# Side-chain changes in a nanobody against dihydrofolate reductase

The starting design is a 120-residue nanobody directed at dihydrofolate reductase, an enzyme of folate metabolism. All structures and binding outcomes here come from computational prediction, and none has been measured.

Target sequence: MRISIIAAMAEDRVIGIENRLPWSLPADMQWFRRHTLGKPVIMGRKTFESIGRPLPKRTNVVVTGDPSYRAEGCRVVHSIDAALEAAQPAEEVMVIGGATFYQQILPRADRLYLTRVHAVIEGDAWFPSIDSSEWRETEREERPADADNPHGMAFQVLERK

Starting nanobody: QVQLQESGGGLVQPGGSLRLSCAASGSTYSNNIMGWYRQTPGNQRELVATIDTFGDTVYADSLKGRFTISRENAENTVYLQMNSLKPEDTAIYYCKYIGLLLFDEIVEYWGQGTQVTVSS

Backbone model:
């Protein structure tokens, strides 16, 4: 099973502020849906609560330290290994955040789906540092800002070397 | 469902000003993009300006400097200040609303349009 991370970040690797995305980018949401639809998604509790419901047409796995936590329509687990087991059977599992969970899973990830938002944006949550010597960029698409997307962005796929 | 109520259109002389407003109501989205498009007979709707809930804006290049988009998030209302109006600005102005349900769906709504007429 391939462990993949999907994330969007602004300059300096900013991914959020106050448990929210600090941008509105429909093109990034379409990229996210394209690469997660039909695959299991794994997320921390705060990310699940920010979304507010299970994502349709995907197995939803929520990781939390609270043994009494319940989320209807989700598989609630209490460790990374339990989350990966709960996602099976699958060829690819998608880790969708948040910041703490990205940092914990990054050493085990095989693939990164990254959106680089071309903006300087203040935030309080960051994607972990990526060691470029460990990763090979296999796909890249630059996309300018447009009427509905006020920031330009690059979509990347990185494979672990 | 989101409902859009446009206002502020009308007849104005060249060089004049108008302020359009569009209020969104109903089952609105906390993350959204609102904006204005305009249409003349026989042509496609063209971008005027958009603004998101963070204040990030996009303008049609030809209108930058004469038109200013702004919004009031607490009221889900967007405004278009149109200055130095020209006969070429005569069109139906449509409010557009894009709702973003994070990690799930994008939904699009259009207003009924408001007529702006600039005539000498």
């Amino acid at each position: 099973m391939r462990i993949s991370i999907i994330a969007a970040m602004a300059e300096d690797r900013v991914i959020g502020i106050e448990n929210r995305l600090p941008w509105s980018l429909p093109a990034d949401m379409q990229w996210f849906r394209r690469h997660t639809l039909g695959k299991p998604v794994i997320m921390g509790r705060k990310t699940f609560e920010s979304i507010g419901r299970p994502l349709p047409k995907r197995t939803n796995v929520v990781v939390t330290g609270d043994p009494s936590y319940r989320a209807e329509g989700c598989r609630v687990v209490h460790s990374i290994d339990a989350a990966l087991e709960a996602a099976q059977p699958a060829e690819e599992v998608m880790v969708i955040g948040g910041a703490t969970f990205y940092q914990q899973i990054l050493p085990r990830a095989d693939r990164l789906y990254l959106t680089r938002v071309h903006a300087v944006i203040e935030g309080d949550a960051w994607f972990p540092s990526i060691d470029s010597s460990e990763w090979r960029e296999t796909e890249r698409e630059e996309r300018p800002a447009d009427a509905d997307n006020p920031h330009g962005m690059a979509f990347q796929v990185l494979e672990r070397k | 469902q989101v409902q859009l109520q446009e206002s502020g259109g009308g007849l104005v002389q060249p060089g004049g000003s108008l302020r359009l407003s569009c209020a969104a109501s109903g089952s609105t989205y906390s993350n959204n993009i609102m904006g204005w498009y305009r249409q003349t007979p026989g042509n496609q709707r063209e971008l005027v300006a958009t603004i998101d809930t963070f204040g990030d804006t996009v303008y049609a290049d030809s209108l930058k400097g004469r038109f200013t988009i702004s919004r009031e998030n607490a009221e889900n209302t967007v405004y278009l200040q149109m200055n130095s109006l020209k006969p070429e600005d005569t069109a139906i102005y449509y409010c557009k609303y894009i709702g973003l349900l994070l990690f799930d769906e994008i939904v699009e709504y259009w207003g009924q349009g408001t007529q702006v007429t600039v005539s000498s």

Residues are numbered sequentially along each chain, without an antibody numbering scheme.

The nanobody's CDR3 lies across a largely nonpolar patch, with Leu100 and Ile106 against the target's helical Pro26 and Met29, and Phe103 among its Leu21, Phe32, Ile51 and Leu55. CDR1 and CDR2 meet the target loop from Pro22 to Ser24. A second target loop, Asp146 to His151, rests against CDR2 and the framework, and its Asp148 forms a salt bridge with nanobody Lys96.

Each candidate is made from, and compared with, the best design so far, called the parent sequence.

## 1. Leu101 to Arg

Leu101, in CDR3, only grazes the target's Met29 and Arg53. With arginine here, predicted affinity decreases sharply, and the change is dropped. The model finds no reliable placement for the nanobody. A positive charge near Arg53 may be unwelcome, or the loop may depend on a nonpolar residue here.

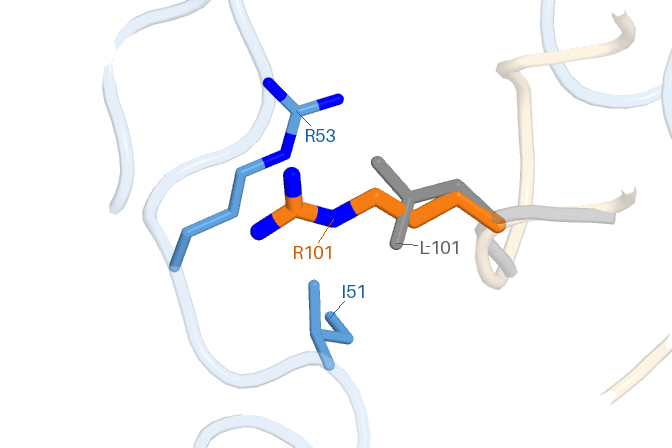
Leu101 to Arg near target Ile51 and Arg53, with the old side chain gray, the new one orange and target residues blue. Each close-up shows one of several predicted models, with close polar atoms joined by dashes; the text follows the consensus of the predictions, so the two can differ.

## 2. Asp56 to Lys

In CDR2, Asp56 touches the target's Pro150 and hydrogen bonds to its His151. Lysine is expected to enhance affinity, and this candidate becomes the parent sequence. The hydrogen bond is gone, but Lys56 lies against both residues. Its long carbon chain probably suits their rings, and a positive charge may be preferable near a loop carrying Asp146 and Asp148.

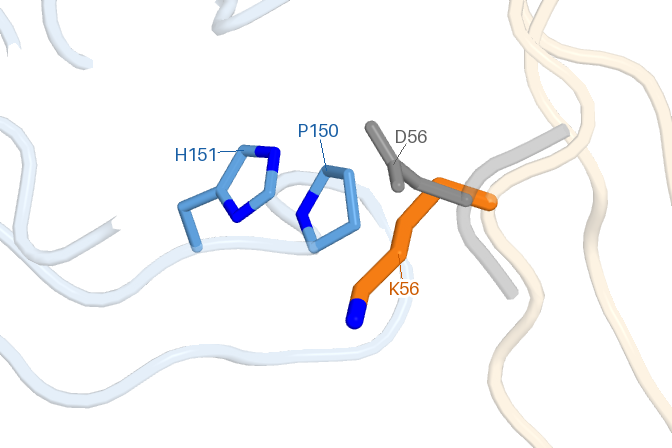
Asp56 to Lys beside target Pro150 and His151.

## 3. Leu100 to Thr

Leu100 of CDR3 covers the target's Ser24, Pro26 and Met29. Predicted affinity falls steeply with threonine, so leucine stays. No dependable bound structure emerges. Threonine is shorter, polar and branched close to the backbone, so it probably cannot cover this mostly nonpolar surface.

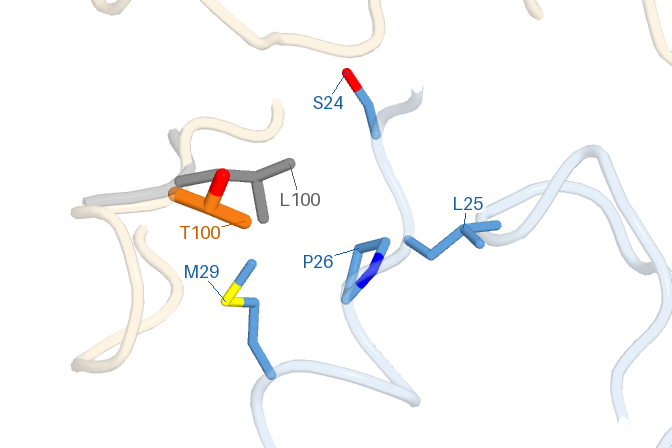
Leu100 to Thr with target Ser24, Leu25, Pro26 and Met29.

## 4. Leu101 to Asp

In the current parent sequence, Leu101 rests against the target's Arg53. Aspartate is expected to reduce affinity greatly and is not kept. The complex cannot be modelled with confidence, although the new charge complements Arg53. Since both charges fare badly, the likelier explanation is that leucine's nonpolar character supports the interface or the shape of CDR3.

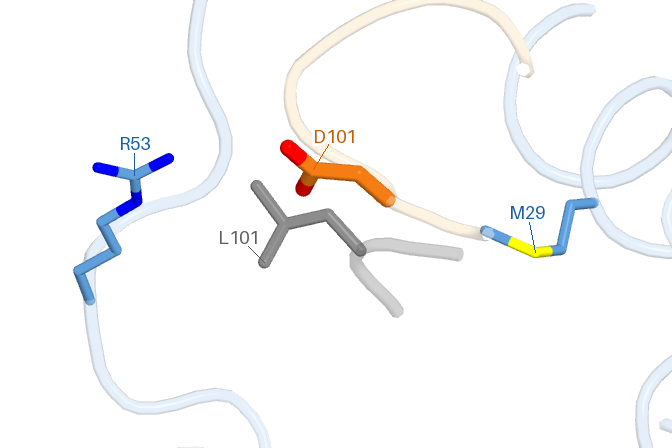
Leu101 to Asp near target Met29 and Arg53.

## 5. Phe103 to Tyr

The ring of Phe103, in CDR3, sits against the target's Phe32, Ile51 and Leu55. Predicted affinity increases with tyrosine, which joins Lys56 in the parent sequence. Tyr103 touches the same residues, so the aromatic fit is preserved. No hydrogen bond appears for the added hydroxyl, and the contacts do not explain the gain.

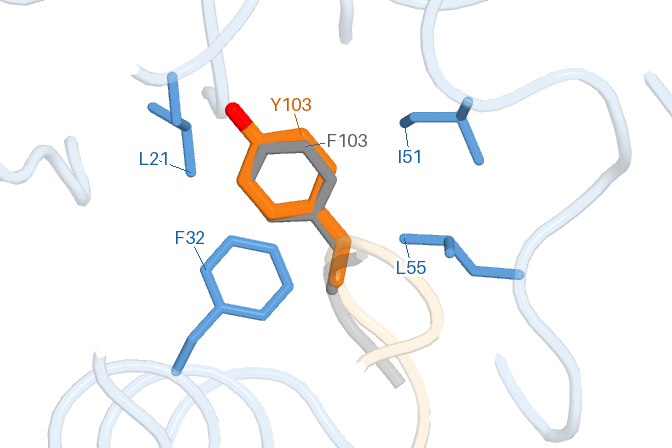
Phe103 to Tyr among target Leu21, Phe32, Ile51 and Leu55.

## 6. Ile33 to Val

Ile33 of CDR1 spans both target loops, contacting Ser24 and Asp148 as well as Pro26. Valine lowers predicted affinity and is set aside. It loses Pro26 and only brushes Ser24, Ala147 and Asp148. Nanobody Tyr37 gains a hydrogen bond to Asp148, but this apparently does not make up for the looser fit of a side chain one carbon smaller.

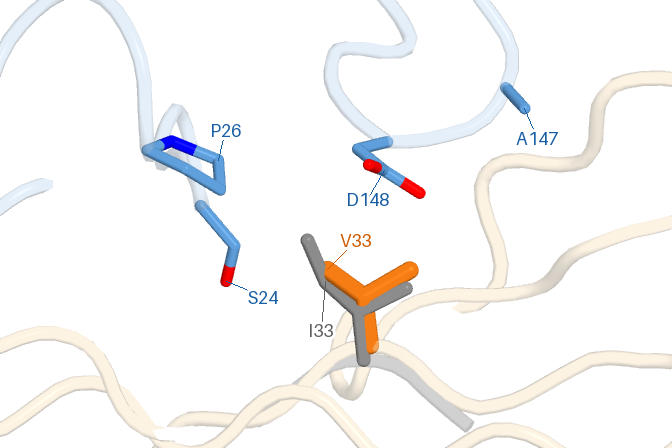
Ile33 to Val with target Ser24, Pro26, Ala147 and Asp148.

## 7. Tyr103 to Asn

Tyr103 occupies the patch formed by the target's Phe32, Ile51 and Leu55. A large decrease in predicted affinity follows the change to asparagine, and tyrosine is retained. Asn103 reaches only Phe32, while nanobody Leu102 picks up contact with Ile51. A small amide seems a poor substitute for a broad ring on these hydrophobic side chains.

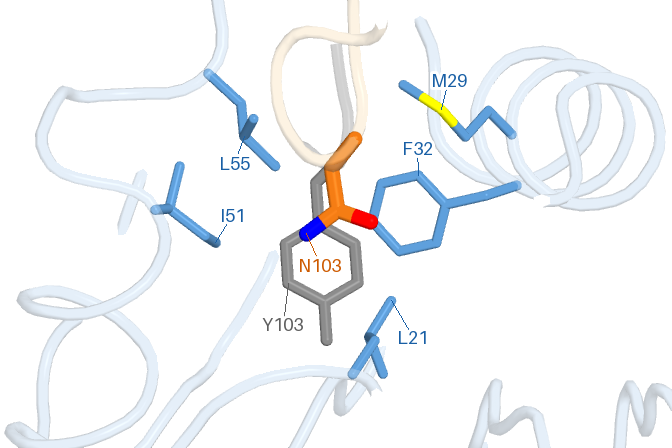
Tyr103 to Asn among target Leu21, Met29, Phe32, Ile51 and Leu55.

## 8. Leu100 to Arg

This candidate puts a long, charged side chain where Leu100 meets the target's Ser24, Pro26 and Met29. It is expected to reduce affinity severely and is discarded. The model gives no trustworthy arrangement of the two proteins. None of these target residues is acidic, so burying arginine here would probably cost hydration with little in return.

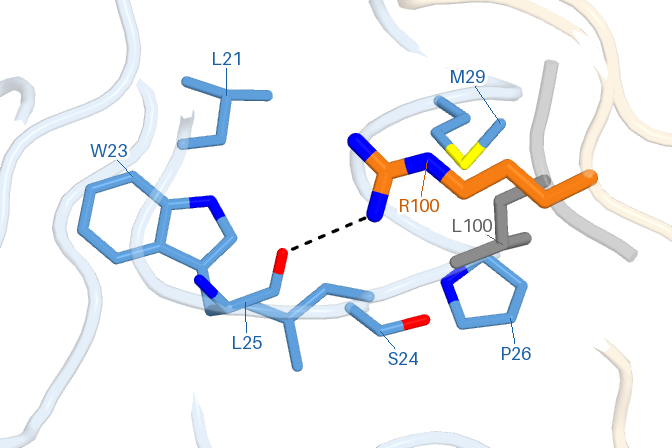
Leu100 to Arg near target Leu21, Trp23, Ser24, Leu25, Pro26 and Met29.

## 9. Phe54 to Tyr

Phe54, in CDR2, leans on the target's Pro22 and Trp23. Predicted affinity decreases with tyrosine, leaving the parent sequence unchanged. Tyr54 keeps both contacts and adds a hydrogen bond to the backbone of target Leu21, while nanobody Leu102 gains contact with Ile51. These contacts do not account for the loss, though the new bond may fail to repay the cost of stripping water from the hydroxyl.

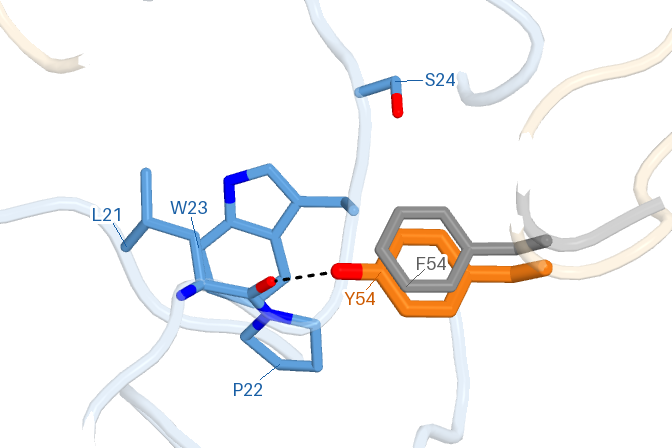
Phe54 to Tyr beside target Leu21, Pro22, Trp23 and Ser24.

## 10. Ile33 to Tyr

An aromatic ring replaces Ile33 in its space between the target's Ser24, Pro26 and Asp148. Predicted affinity drops markedly, and isoleucine remains. The nanobody no longer settles into a credible position. Taken with the valine result, this suggests a closely sized space that valine underfills and tyrosine crowds.

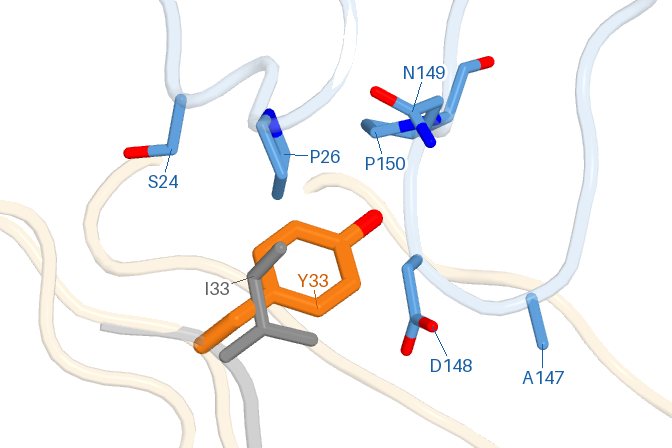
Ile33 to Tyr with target Ser24, Pro26 and Ala147 through Pro150.

## 11. Leu100 to Met

Methionine takes over from Leu100 against the target's Ser24, Pro26 and Met29. Predicted affinity is essentially unchanged, and the parent sequence keeps leucine. Met100 gives up Ser24 but holds Pro26 and Met29. A flexible, nonpolar side chain of similar volume appears sufficient to cover the start of this helix.

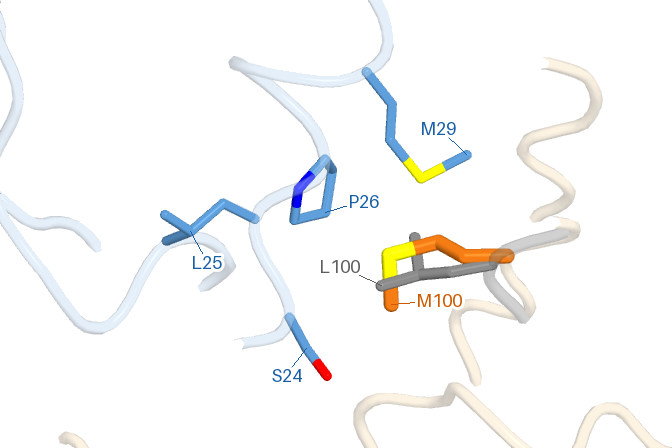
Leu100 to Met with target Ser24, Leu25, Pro26 and Met29.

## 12. Thr53 to Leu

Thr53 of CDR2 makes only glancing contact with the target's Ser24. Leucine leaves predicted affinity about level and is not adopted. Its contact with Ser24 is just as faint, suggesting that the extra nonpolar surface finds little to cover at this edge of the interface.

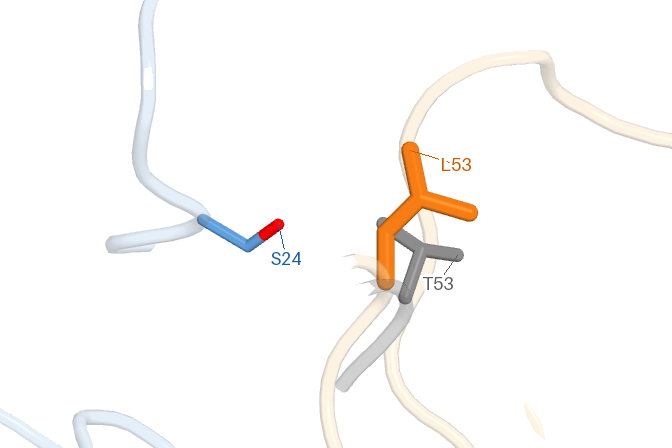
Thr53 to Leu near target Ser24.

## 13. Leu102 to Gly

Leu102, in CDR3, contacts the target's Leu21. Removing its side chain is expected to enhance affinity, and Gly102 enters the parent sequence.

Glycine only skims Leu21, Met29 and Ile51, but other nanobody contacts shift. Tyr103 gains target Thr47 and loses Leu55, Asp104 trades target Pro56 for Phe32, and Asp52 regains contact with Ser24. Glycine's small size and backbone freedom may let CDR3 settle more favorably.

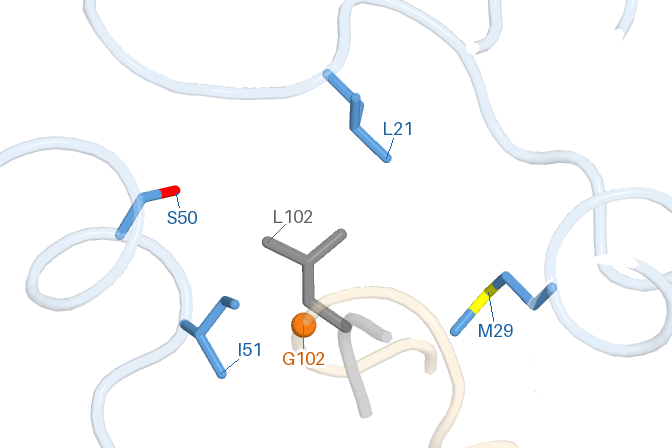
Leu102 to Gly near target Leu21, Met29, Ser50 and Ile51.

## 14. Glu108 to Val

Glu108, late in CDR3, has no persistent contact with the target. Predicted affinity holds about steady with valine, so glutamate stays. Val108 also remains clear of the target, which probably explains the indifference. Nanobody Ile33 loses contact with target Asp148 at no evident cost.

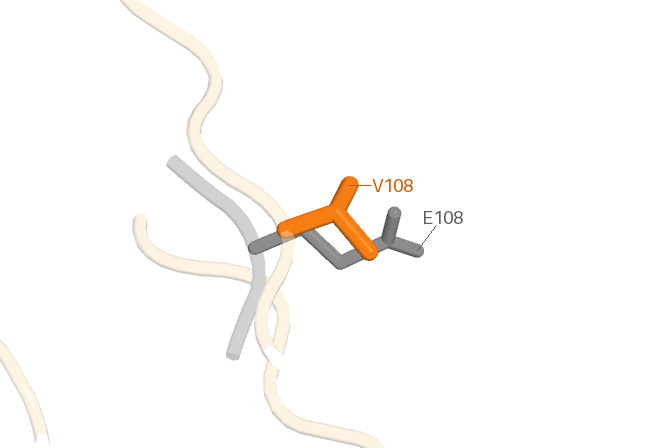
Glu108 to Val, with no target residue close enough to be drawn.

## 15. Gly102 to Ser

Gly102 lies lightly against the target's Leu21, Met29 and Ile51. Serine is expected to reduce affinity and is not carried forward. The decrease comes despite a new hydrogen bond from Ser102 to the backbone of Ile51. Both leucine and serine trail glycine, so room or backbone flexibility probably matters more here than a side-chain contact.

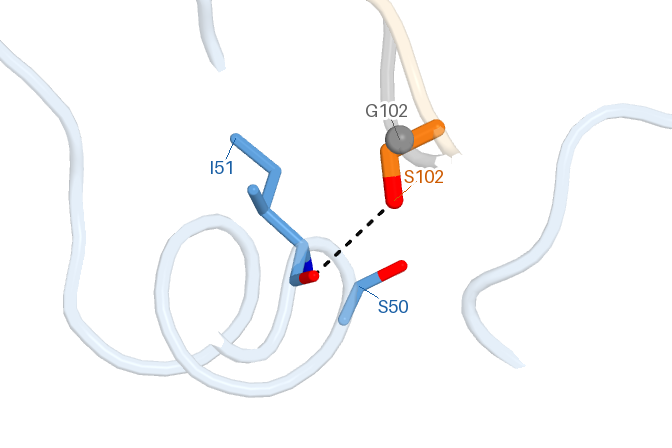
Gly102 to Ser beside target Ser50 and Ile51.

## 16. Leu100 to Phe

Phenylalanine brings a larger, rigid side chain to Leu100's site on the target's Ser24, Pro26 and Met29. Predicted affinity decreases substantially, and leucine is kept.

Phe100 retains those contacts and adds Leu25, and nanobody Asp104 gains a salt bridge with target Arg53. However, nanobody Ile33, Asp52 and Ile106 lose their contacts with Asp148, Ser24 and Met29, respectively. The ring may wedge the surrounding interface apart.

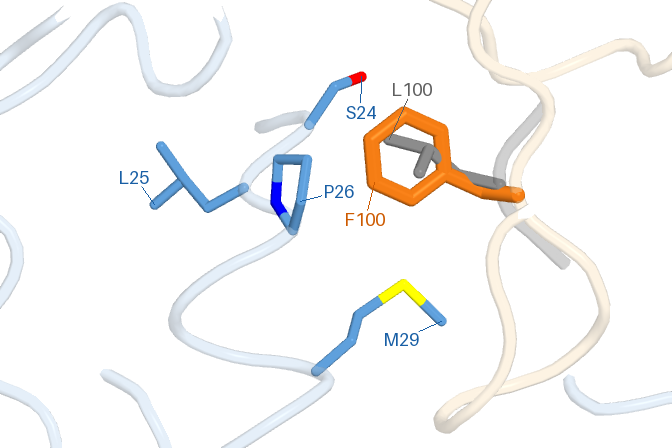
Leu100 to Phe with target Ser24, Leu25, Pro26 and Met29.

## 17. Ile106 to Pro

Ile106 of CDR3 lies along the target helix at Pro26, Met29 and Gln30. Proline brings a large fall in predicted affinity and is not taken up.

Pro106 loses Gln30. Nanobody Tyr103 leaves target Leu21 and Thr47 for Leu55, Asp104 leaves Phe32 and pairs with Arg53, and Asp52 gains Pro150. Proline's constrained backbone probably reshapes CDR3, undoing much of the arrangement seen with Gly102.

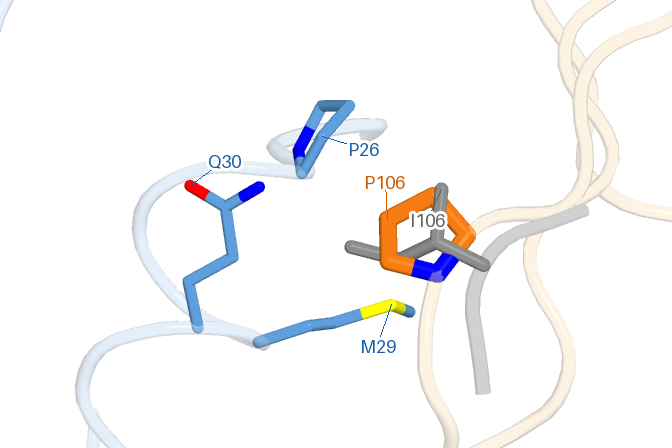
Ile106 to Pro against target Pro26, Met29 and Gln30.

## The final design

The best design is candidate 13, which carries Asp56 to Lys, Phe103 to Tyr and Leu102 to Gly. Its predicted affinity is far higher than that of the starting design, and its interface is modelled with confidence.

Final nanobody: QVQLQESGGGLVQPGGSLRLSCAASGSTYSNNIMGWYRQTPGNQRELVATIDTFGKTVYADSLKGRFTISRENAENTVYLQMNSLKPEDTAIYYCKYIGLLGYDEIVEYWGQGTQVTVSS

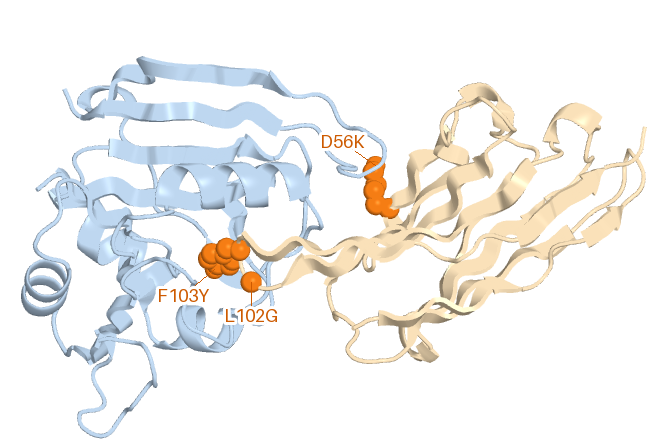
The final complex, with the target pale blue, the nanobody pale orange and the side chains that differ from the start as orange spheres.

## What this target wants from a binder

The predictions favor closely fitted nonpolar side chains at the center of the interface. Nanobody position 100 needs leucine or methionine over the target's Pro26 and Met29, with Ile106 alongside and Ile33 spanning the two target loops. Position 103 needs an aromatic ring, preferably tyrosine, against target Leu21, Phe32, Thr47 and Ile51. Glycine is favored at 102, leucine at 101, phenylalanine at 54 and lysine at 56.

Polar contacts surround this center in the final model. Nanobody Lys96 pairs with target Asp148, Asp104 with Arg33 and Arg58, and Glu105 with Arg53. Nanobody Asn31 hydrogen bonds to target Trp23 and Ser24, and Thr50 to Ala147. These nanobody residues are never varied, so their individual worth is untested. The changes at 53 and 108 make little difference.

The predictions disfavor either charge at 101, polar or aromatic side chains at 100, a smaller or much larger residue at 33, a small polar one at 103, and proline at 106. They also caution against giving up fit for a hydrogen bond, since the new bonds from Tyr54 and Ser102 both accompany lower predicted affinity.